# Tuning a minibinder against the small FeS subunit of nicotinate dehydrogenase

The surface this binder covers combines short strands, loops and helical patches, with exposed hydrophobic side chains lying between clusters of glutamates. It belongs to the small FeS subunit of a bacterial nicotinate dehydrogenase, and a 79-residue minibinder lays two helices across it.

Target sequence: MNVSMTINGLKYSKDIDPSLRLIDFLRDELKLKGTKEGCGEGECGACTVILDGKIVNSCLIMAGSANNCDVITIEGLNQNGVDIIQQAFIDIGAVQCGYCIPGMILSAKALLDKNLFSSEEEIREGISGNLCRCTGYEKIVEGVKLAQKRLISSRR

Starting binder: PPGESEPARRERVREARIYLRGLERMIERTERILRRHGLPDPDEIQPDPEDRGRKRNLMNRLDVLRTDAAETREFLRRN

A model of the two together, with the target as the first chain:
Amino acid sequence: MNVSMTINGLKYSKDIDPSLRLIDFLRDELKLKGTKEGCGEGECGACTVILDGKIVNSCLIMAGSANNCDVITIEGLNQNGVDIIQQAFIDIGAVQCGYCIPGMILSAKALLDKNLFSSEEEIREGISGNLCRCTGYEKIVEGVKLAQKRLISSRR
Amino acid sequence: PPGESEPARRERVREARIYLRGLERMIERTERILRRHGLPDPDEIQPDPEDRGRKRNLMNRLDVLRTDAAETREFLRRN
Repeated sequence: MNVSMTINGLKYSKDIDPSLRLIDFLRDELKLKGTKEGCGEGECGACTVILDGKIVNSCLIMAGSANNCDVITIEGLNQNGVDIIQQAFIDIGAVQCGYCIPGMILSAKALLDKNLFSSEEEIREGISGNLCRCTGYEKIVEGVKLAQKRLISSRR
Repeated sequence: PPGESEPARRERVREARIYLRGLERMIERTERILRRHGLPDPDEIQPDPEDRGRKRNLMNRLDVLRTDAAETREFLRRN
């Protein structure tokens, strides 16, 4: 099965097994190891990526379903230095274990790209697909608010 | 596609059947998760923002999978 994707701004075309999951393609075929798999059942959100601007659980999406799509992984956020959202999470101390944070950052990016002026309720809703037991949930919400403030300040 | 050989078409059909089974398993899994969390009713308003966000994410996944499965079934019907 041939698939073609744009991943972090670079075009890829590969013949793959038709049963391959998107996370397996990213991690094993492309060696993009920043996408994590926590539960393997689509409930924890550790495997979150952005597919055509929407968050998806890459462990429950077929690689073929991403054909002709644009995929953003955590690696794509650091191409031009440290991402504003990632830096805000670091500054607030929201980085306790590395497992849930890549998915959480991408969920926050998708939210703020769509609605930069999100309310706290909308922030909580937008990141709710990502479970984090290591970092306090309130600290993660604070990190998204800090990222939002910085992104607003950086606009023309 | 124009110019496609019969062996190539047969291989595309074989791959599409494997692919469709994968899509159907993922759809069933996603539907089971919705039921486990008590979220399958599209009209039910979730008071907690976390439940609203979880339901939306699961429904978005279903939309992707169901659309792709429908297109894959149509390909198999024609071939």

All structures and binding effects here come from computation, not experiment. Each variant is built on and compared with the current lead, initially the starting binder. Residues belong to the binder unless marked as the target's.

## 1. Tyr19Phe/Arg61Thr

What happens when helix 1 loses a hydroxyl and helix 2 a long, charged side chain?

Prediction: Affinity increases, and this variant becomes the current lead. Phe19 gives up tyrosine's hydrogen bonds to target Gly64 and Ser65 but still lies against target Met1, Met62 and Gly64. Arg61 reached the backbone of target Gly42, whereas Thr61 hydrogen-bonds to target Asn57 and touches target Leu60 and Ile61. A compact residue may suit that partly hydrophobic spot, though either edit could be responsible.

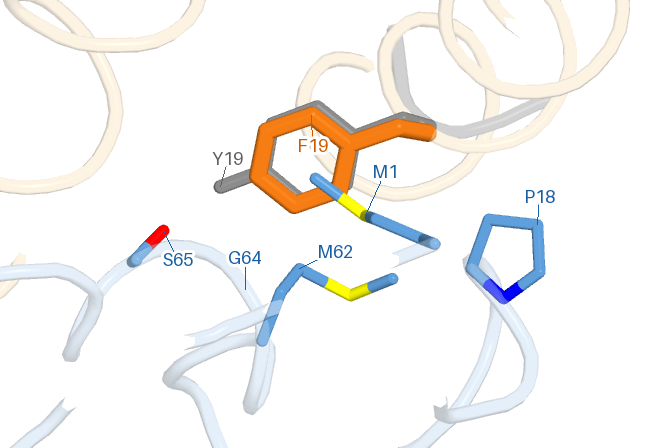
Tyr19Phe beside target Met1, Met62, Gly64 and Ser65, with the old side chain gray, the new one orange and target residues blue. Dashes in these pictures mark polar contacts in a single prediction; the text goes by what most predictions agree on, which may be fewer bonds.

## 2. Thr30Ser/Pro47Asp

How does the binder respond to a smaller residue in helix 1 and an acid in the loop?

Prediction: Affinity stays about the same. Position 30 only grazes target Leu60 either way. Asp47 loses proline's packing against target Arg124, Ser128 and Tyr137, while His37 picks up target Glu43, possibly compensating.

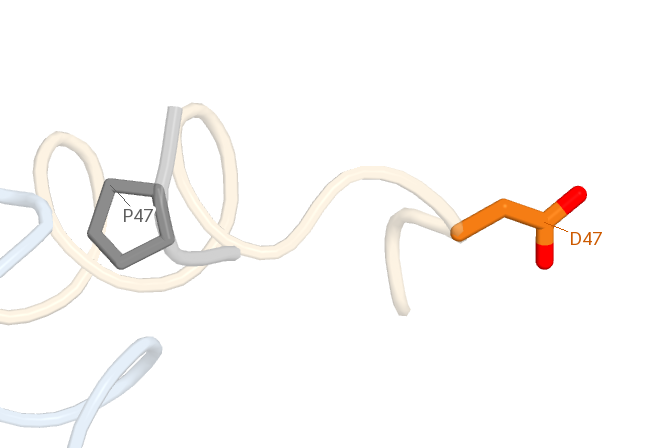
Pro47Asp, with the old binder laid onto the new pose and no target residue near enough to draw.

## 3. Glu15Ala

What does shortening this helix 1 acid do?

Prediction: Affinity hardly moves. Glu15 hydrogen-bonds to the backbone of target Met1 but sits near the like-charged target Asp15. Alanine removes both the bond and the repulsion, which may cancel, and still touches target Pro18.

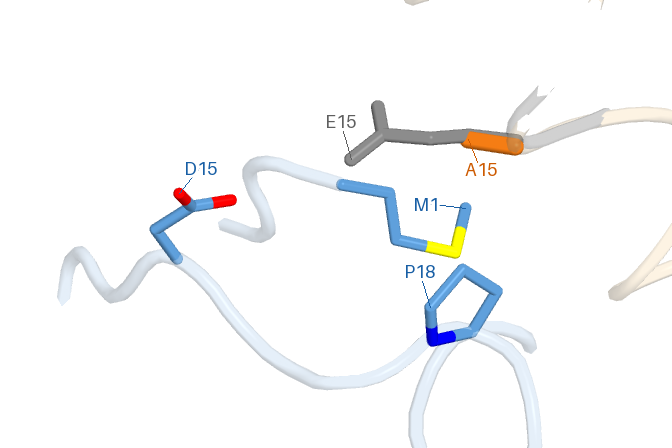
Ala15 replacing glutamate near target Met1, Asp15 and Pro18.

## 4. Ile33Lys/Glu44Phe

What follows from adding a charge to helix 1 and an aromatic ring to the loop?

Prediction: There is no clear change in affinity. Ile33 rests on target Glu41, while Lys33 forms salt bridges with both target Glu41 and Glu43. Phe44 trades a bridge to target Arg133 for packing on target Leu131, Cys132 and Arg133. Gains and losses may balance.

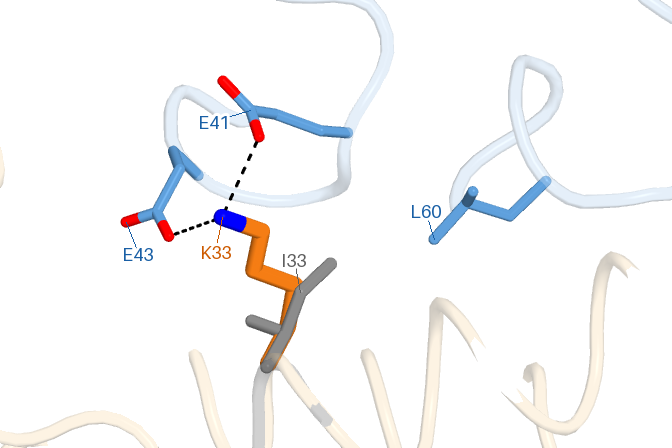
Ile33Lys with target Glu41, Glu43 and Leu60.

## 5. Phe19His/Pro40Asp

How do a polar ring in helix 1 and an aspartate in the loop fare?

Prediction: Affinity increases, so both edits enter the current lead. His19 keeps phenylalanine's packing partners and adds a hydrogen bond to the backbone of target Pro18. Position 40 makes no lasting contact in either form, yet nearby His37 gains a hydrogen bond to target Glu43, so Asp40 may contribute indirectly.

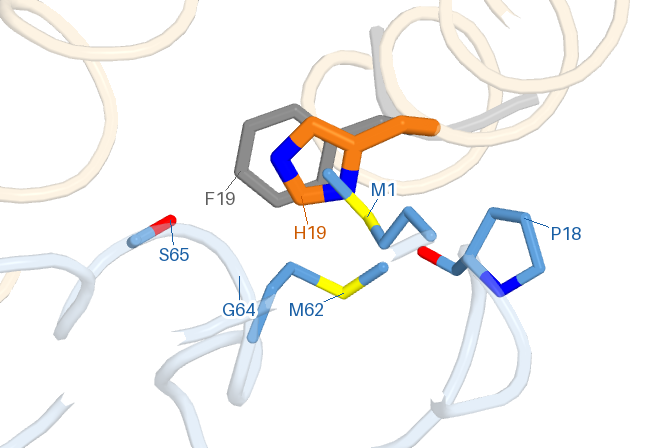
Phe19His among target Met1, Pro18, Met62 and Gly64.

## 6. Glu50Pro/Val64Ala

What if helix 2 takes a proline and a smaller hydrophobic residue?

Prediction: Affinity is essentially unchanged. Position 50 merely brushes target Ser128 before and after. Alanine loosens valine's packing against target Leu51 and Ile61, suggesting that this contact contributes little.

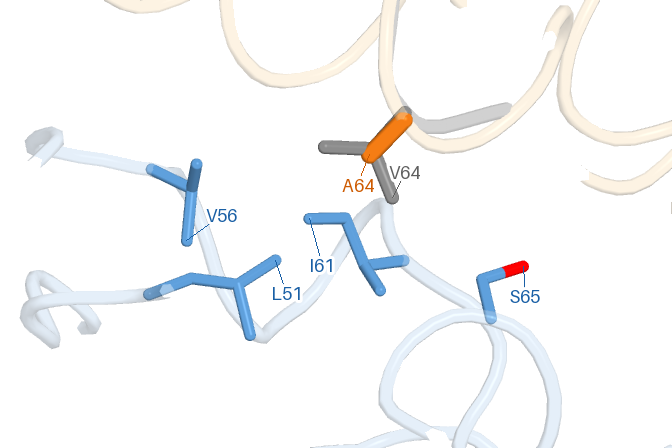
Val64Ala facing target Leu51, Val56, Ile61 and Ser65.

## 7. Asn57Gln

What difference does one extra methylene in helix 2 make?

Prediction: Affinity increases, and Gln57 joins the current lead. Asparagine touches only target Ile55. Glutamine also lies against target Val56, Asn57 and Gly129, and hydrogen-bonds to target Thr48. The added length probably lets the same amide group reach a partner that was too distant.

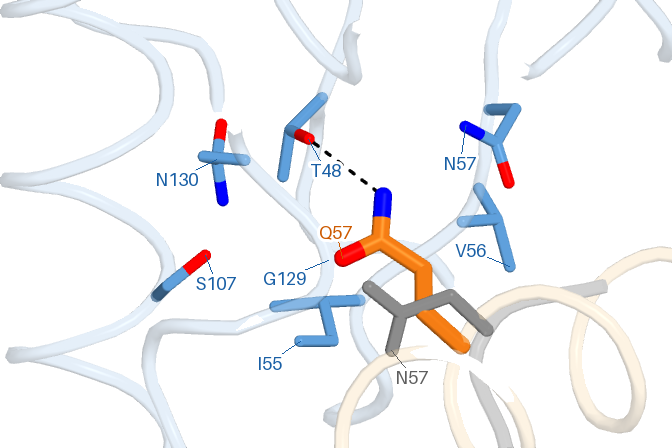
Asn57Gln near target Thr48, Ile55, Val56, Asn57 and Gly129.

## 8. Arg52Trp/Arg56Met

What happens when two helix 2 arginines turn hydrophobic?

Prediction: Affinity decreases. Arg52 forms salt bridges with target Glu121 and Glu125, and Arg56 also bridges to the latter. Trp52 only leans on target Glu125, and Met56 loses steady contact. This acidic patch seems to prefer positive charge, although the two edits cannot be separated.

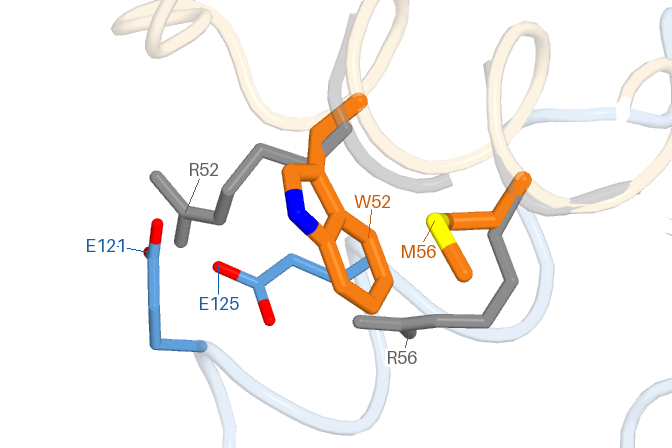
Arg52Trp/Arg56Met opposite target Glu121 and Glu125.

## 9. Arg36His/Leu65Trp

How does the interface take a histidine in helix 1 and a tryptophan in helix 2?

Prediction: Affinity decreases sharply. His36 loses arginine's salt bridge to target Glu43. Leu65 touches target Ile61, and Trp65 spreads onto target Leu60 too, while Arg29 loses its hold on that leucine. Crowding, the missing charge or both could be to blame.

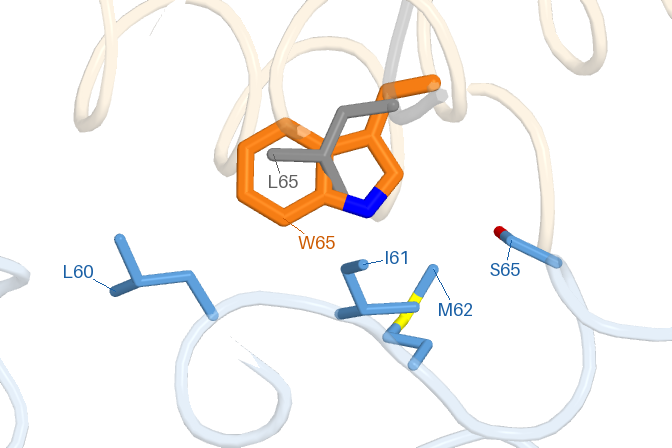
Leu65Trp beside target Leu60, Ile61, Met62 and Ser65.

## 10. Leu23Gly

What comes of removing this helix 1 side chain altogether?

Prediction: Affinity holds roughly level. Leucine packs against target Met62, which glycine scarcely reaches. That contact appears dispensable, perhaps because His19 also covers the methionine.

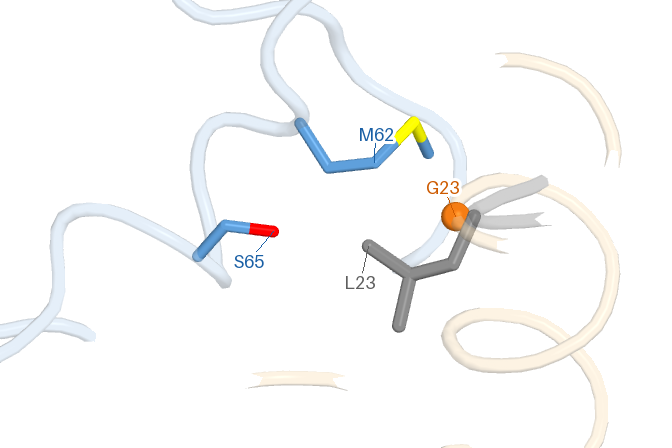
Leu23Gly next to target Met62 and Ser65.

## 11. Glu50Arg/Asn60Arg

What do two more arginines on helix 2 do?

Prediction: They leave affinity about where it was. Arg50 keeps the contact with target Ser128 and gains a salt bridge to target Glu138, but approaches the positive target Arg124. Arg60 still touches target Lys54 but drops asparagine's hydrogen bond to the backbone of target Ile55. These effects may offset one another.

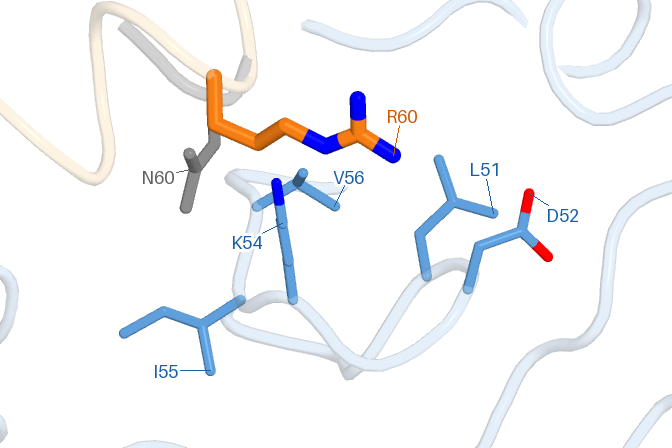
Asn60Arg near target Asp52, Lys54 and Ile55.

## 12. Leu23Phe

How does an aromatic ring fare at this helix 1 position?

Prediction: Affinity decreases. Phenylalanine contacts target Met62 as leucine does, but neighboring His19 loses its hydrogen bond to the backbone of target Pro18. Since glycine is tolerated here, the likely problem is extra bulk shifting the histidine.

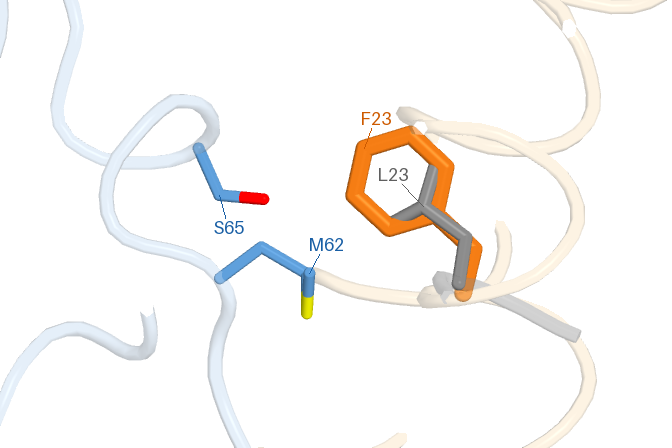
Leu23Phe alongside target Met62 and Ser65.

## 13. Leu58Phe

What about the same swap on helix 2?

Prediction: No appreciable change in affinity results. Leucine just skims target Gly42 and Asn57, whereas phenylalanine settles against target Glu43, Asn57 and Leu60. Arg54 meanwhile loses its salt bridge to target Glu43, possibly offsetting the added packing.

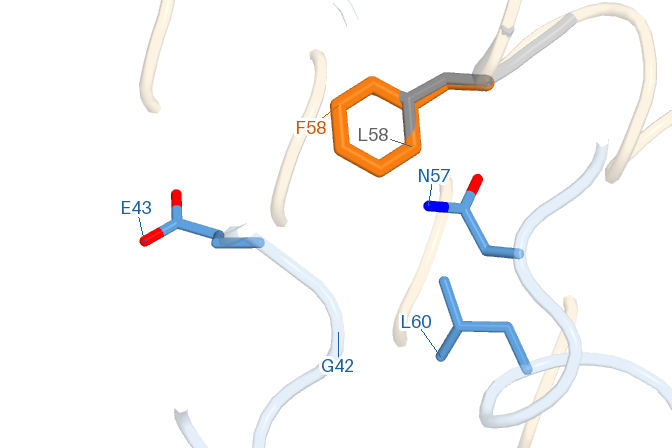
Leu58Phe with target Gly42, Glu43, Asn57 and Leu60.

## 14. Ile33Arg/Arg52Lys

What if helix 1 gains an arginine while helix 2 exchanges one for lysine?

Prediction: Affinity remains similar. Arg33 forms salt bridges with target Glu41 and Glu43, but Arg36 loses its own bridge to the latter. Lys52 stays positive and touches target Glu125, though without arginine's salt bridges. Charge pairing seems mostly to be redistributed.

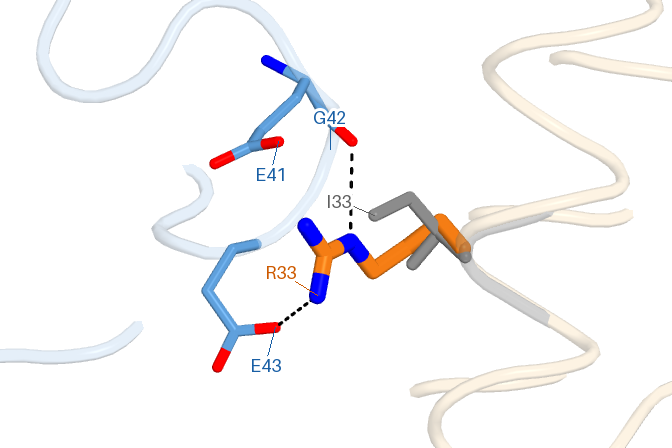
Ile33Arg facing target Glu41, Gly42 and Glu43.

## 15. Arg52Tyr/Gln57Asn

How does helix 2 fare with a tyrosine and a shorter amide?

Prediction: Affinity decreases. Tyr52 rests on target Glu125 without arginine's salt bridges. Asn57 loses the hydrogen bond to target Thr48 and touches only target Ile55. Variant 7 suggests that the shortening accounts for at least part of the drop, and the lost charge may add to it.

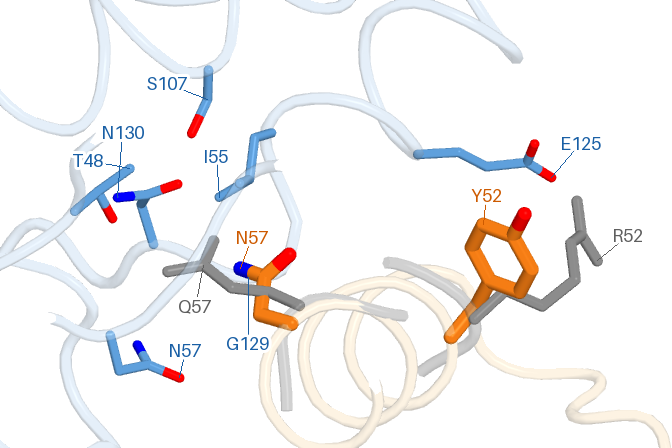
Arg52Tyr/Gln57Asn with target Thr48, Ile55, Glu125 and Gly129.

## 16. Glu50Tyr/Thr61Val

What follows when helix 2 swaps an acid for tyrosine and a hydroxyl for a methyl?

Prediction: Affinity is little changed. Tyr50 extends the packing from target Ser128 to Tyr137. Val61 gives up threonine's hydrogen bonds to target Asn57 but nestles against target Val56, Asn57, Leu60 and Ile61. The two are similar in size, so shape may matter more than hydrogen bonding here.

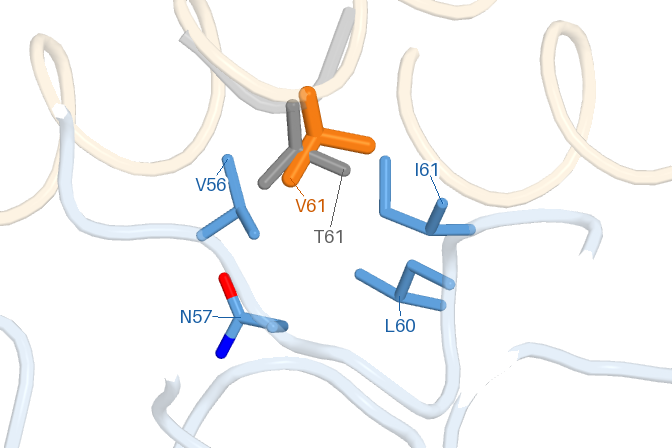
Thr61Val among target Val56, Asn57, Leu60 and Ile61.

## 17. Glu15Lys/Asn60Ala

What is the effect of reversing a helix 1 charge and trimming a helix 2 amide?

Prediction: Affinity stays much the same. Lys15 keeps contact with target Pro18, loses target Met1 and forms no salt bridge with target Asp15. Ala60 gives up the hydrogen bond to the backbone of target Ile55. Neither original side chain looks essential.

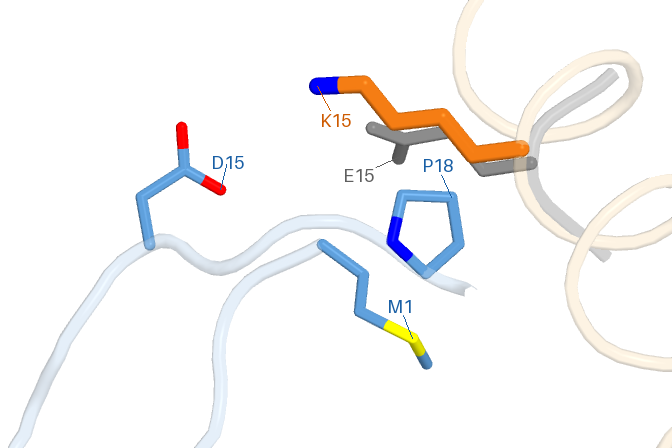
Glu15Lys near target Met1, Asp15 and Pro18.

## 18. Glu15Gln

What if this helix 1 side chain keeps its shape but becomes neutral?

Prediction: Affinity shows no real shift. Glutamine retains the hydrogen bond to the backbone of target Met1 and removes the like-charge pairing with target Asp15. That repulsion therefore seems minor.

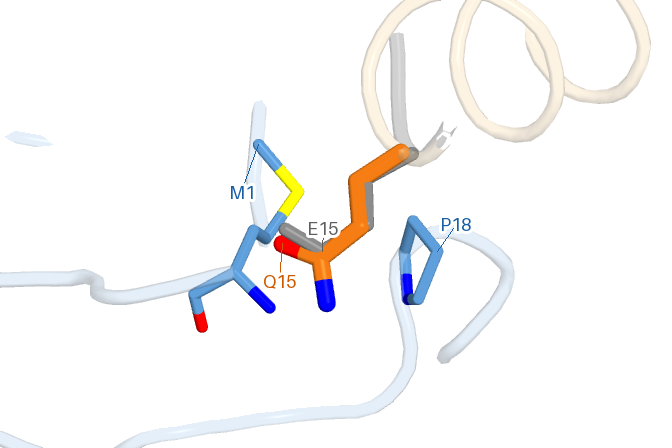
Glu15Gln beside target Met1 and Pro18.

## 19. Gln57His/Thr61Arg

How do histidine and arginine behave one turn apart on helix 2?

Prediction: Affinity decreases steeply. His57 keeps glutamine's packing, but its hydrogen bond goes to the backbone of target Gly129 instead of target Thr48. Arg61 reaches target Gly42 and loses threonine's hydrogen bonds to target Asn57. Since valine also lacks those bonds and is tolerated in variant 16, arginine's bulk or charge, or histidine's rigid ring, is the likelier cause.

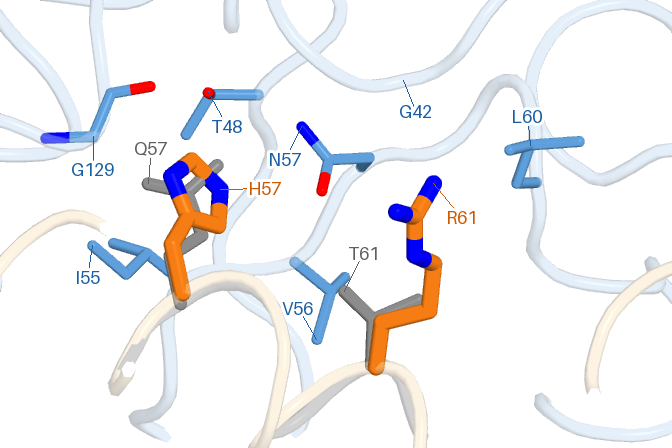
Gln57His/Thr61Arg with target Gly42, Thr48, Asn57, Leu60 and Gly129.

## What the predictions favor

Variant 7 is the best design overall. It carries Tyr19His/Pro40Asp/Asn57Gln/Arg61Thr, with a confidently modelled interface and much higher predicted affinity than the starting binder.

Final binder: PPGESEPARRERVREARIHLRGLERMIERTERILRRHGLDDPDEIQPDPEDRGRKRQLMNTLDVLRTDAAETREFLRRN

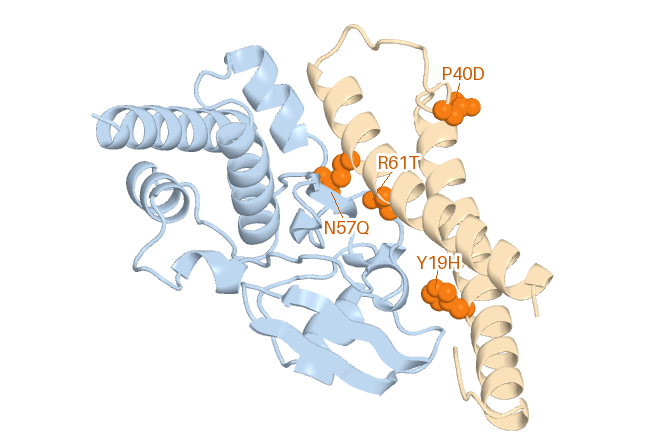
The whole final complex, with the target pale blue, the binder pale orange and side chains that differ from the start as orange spheres.

The clearest predicted preference is for glutamine at binder position 57, long enough to hydrogen-bond to target Thr48. Evidence from paired edits favors a compact threonine or valine at 61, against target Leu60 and Ile61, and histidine at 19, where it can both pack and bond to the target backbone. It also favors positive side chains at 52 and 56, facing target Glu121 and Glu125, and arginine at 36 near target Glu43.

Positions 15, 33, 50, 60 and 64 tolerate the changes tried, and extra contacts alone do not guarantee a predicted gain. The models argue against phenylalanine at 23, uncharged bulky residues across 52 and 56, and especially the pairs Arg36His/Leu65Trp and Gln57His/Thr61Arg.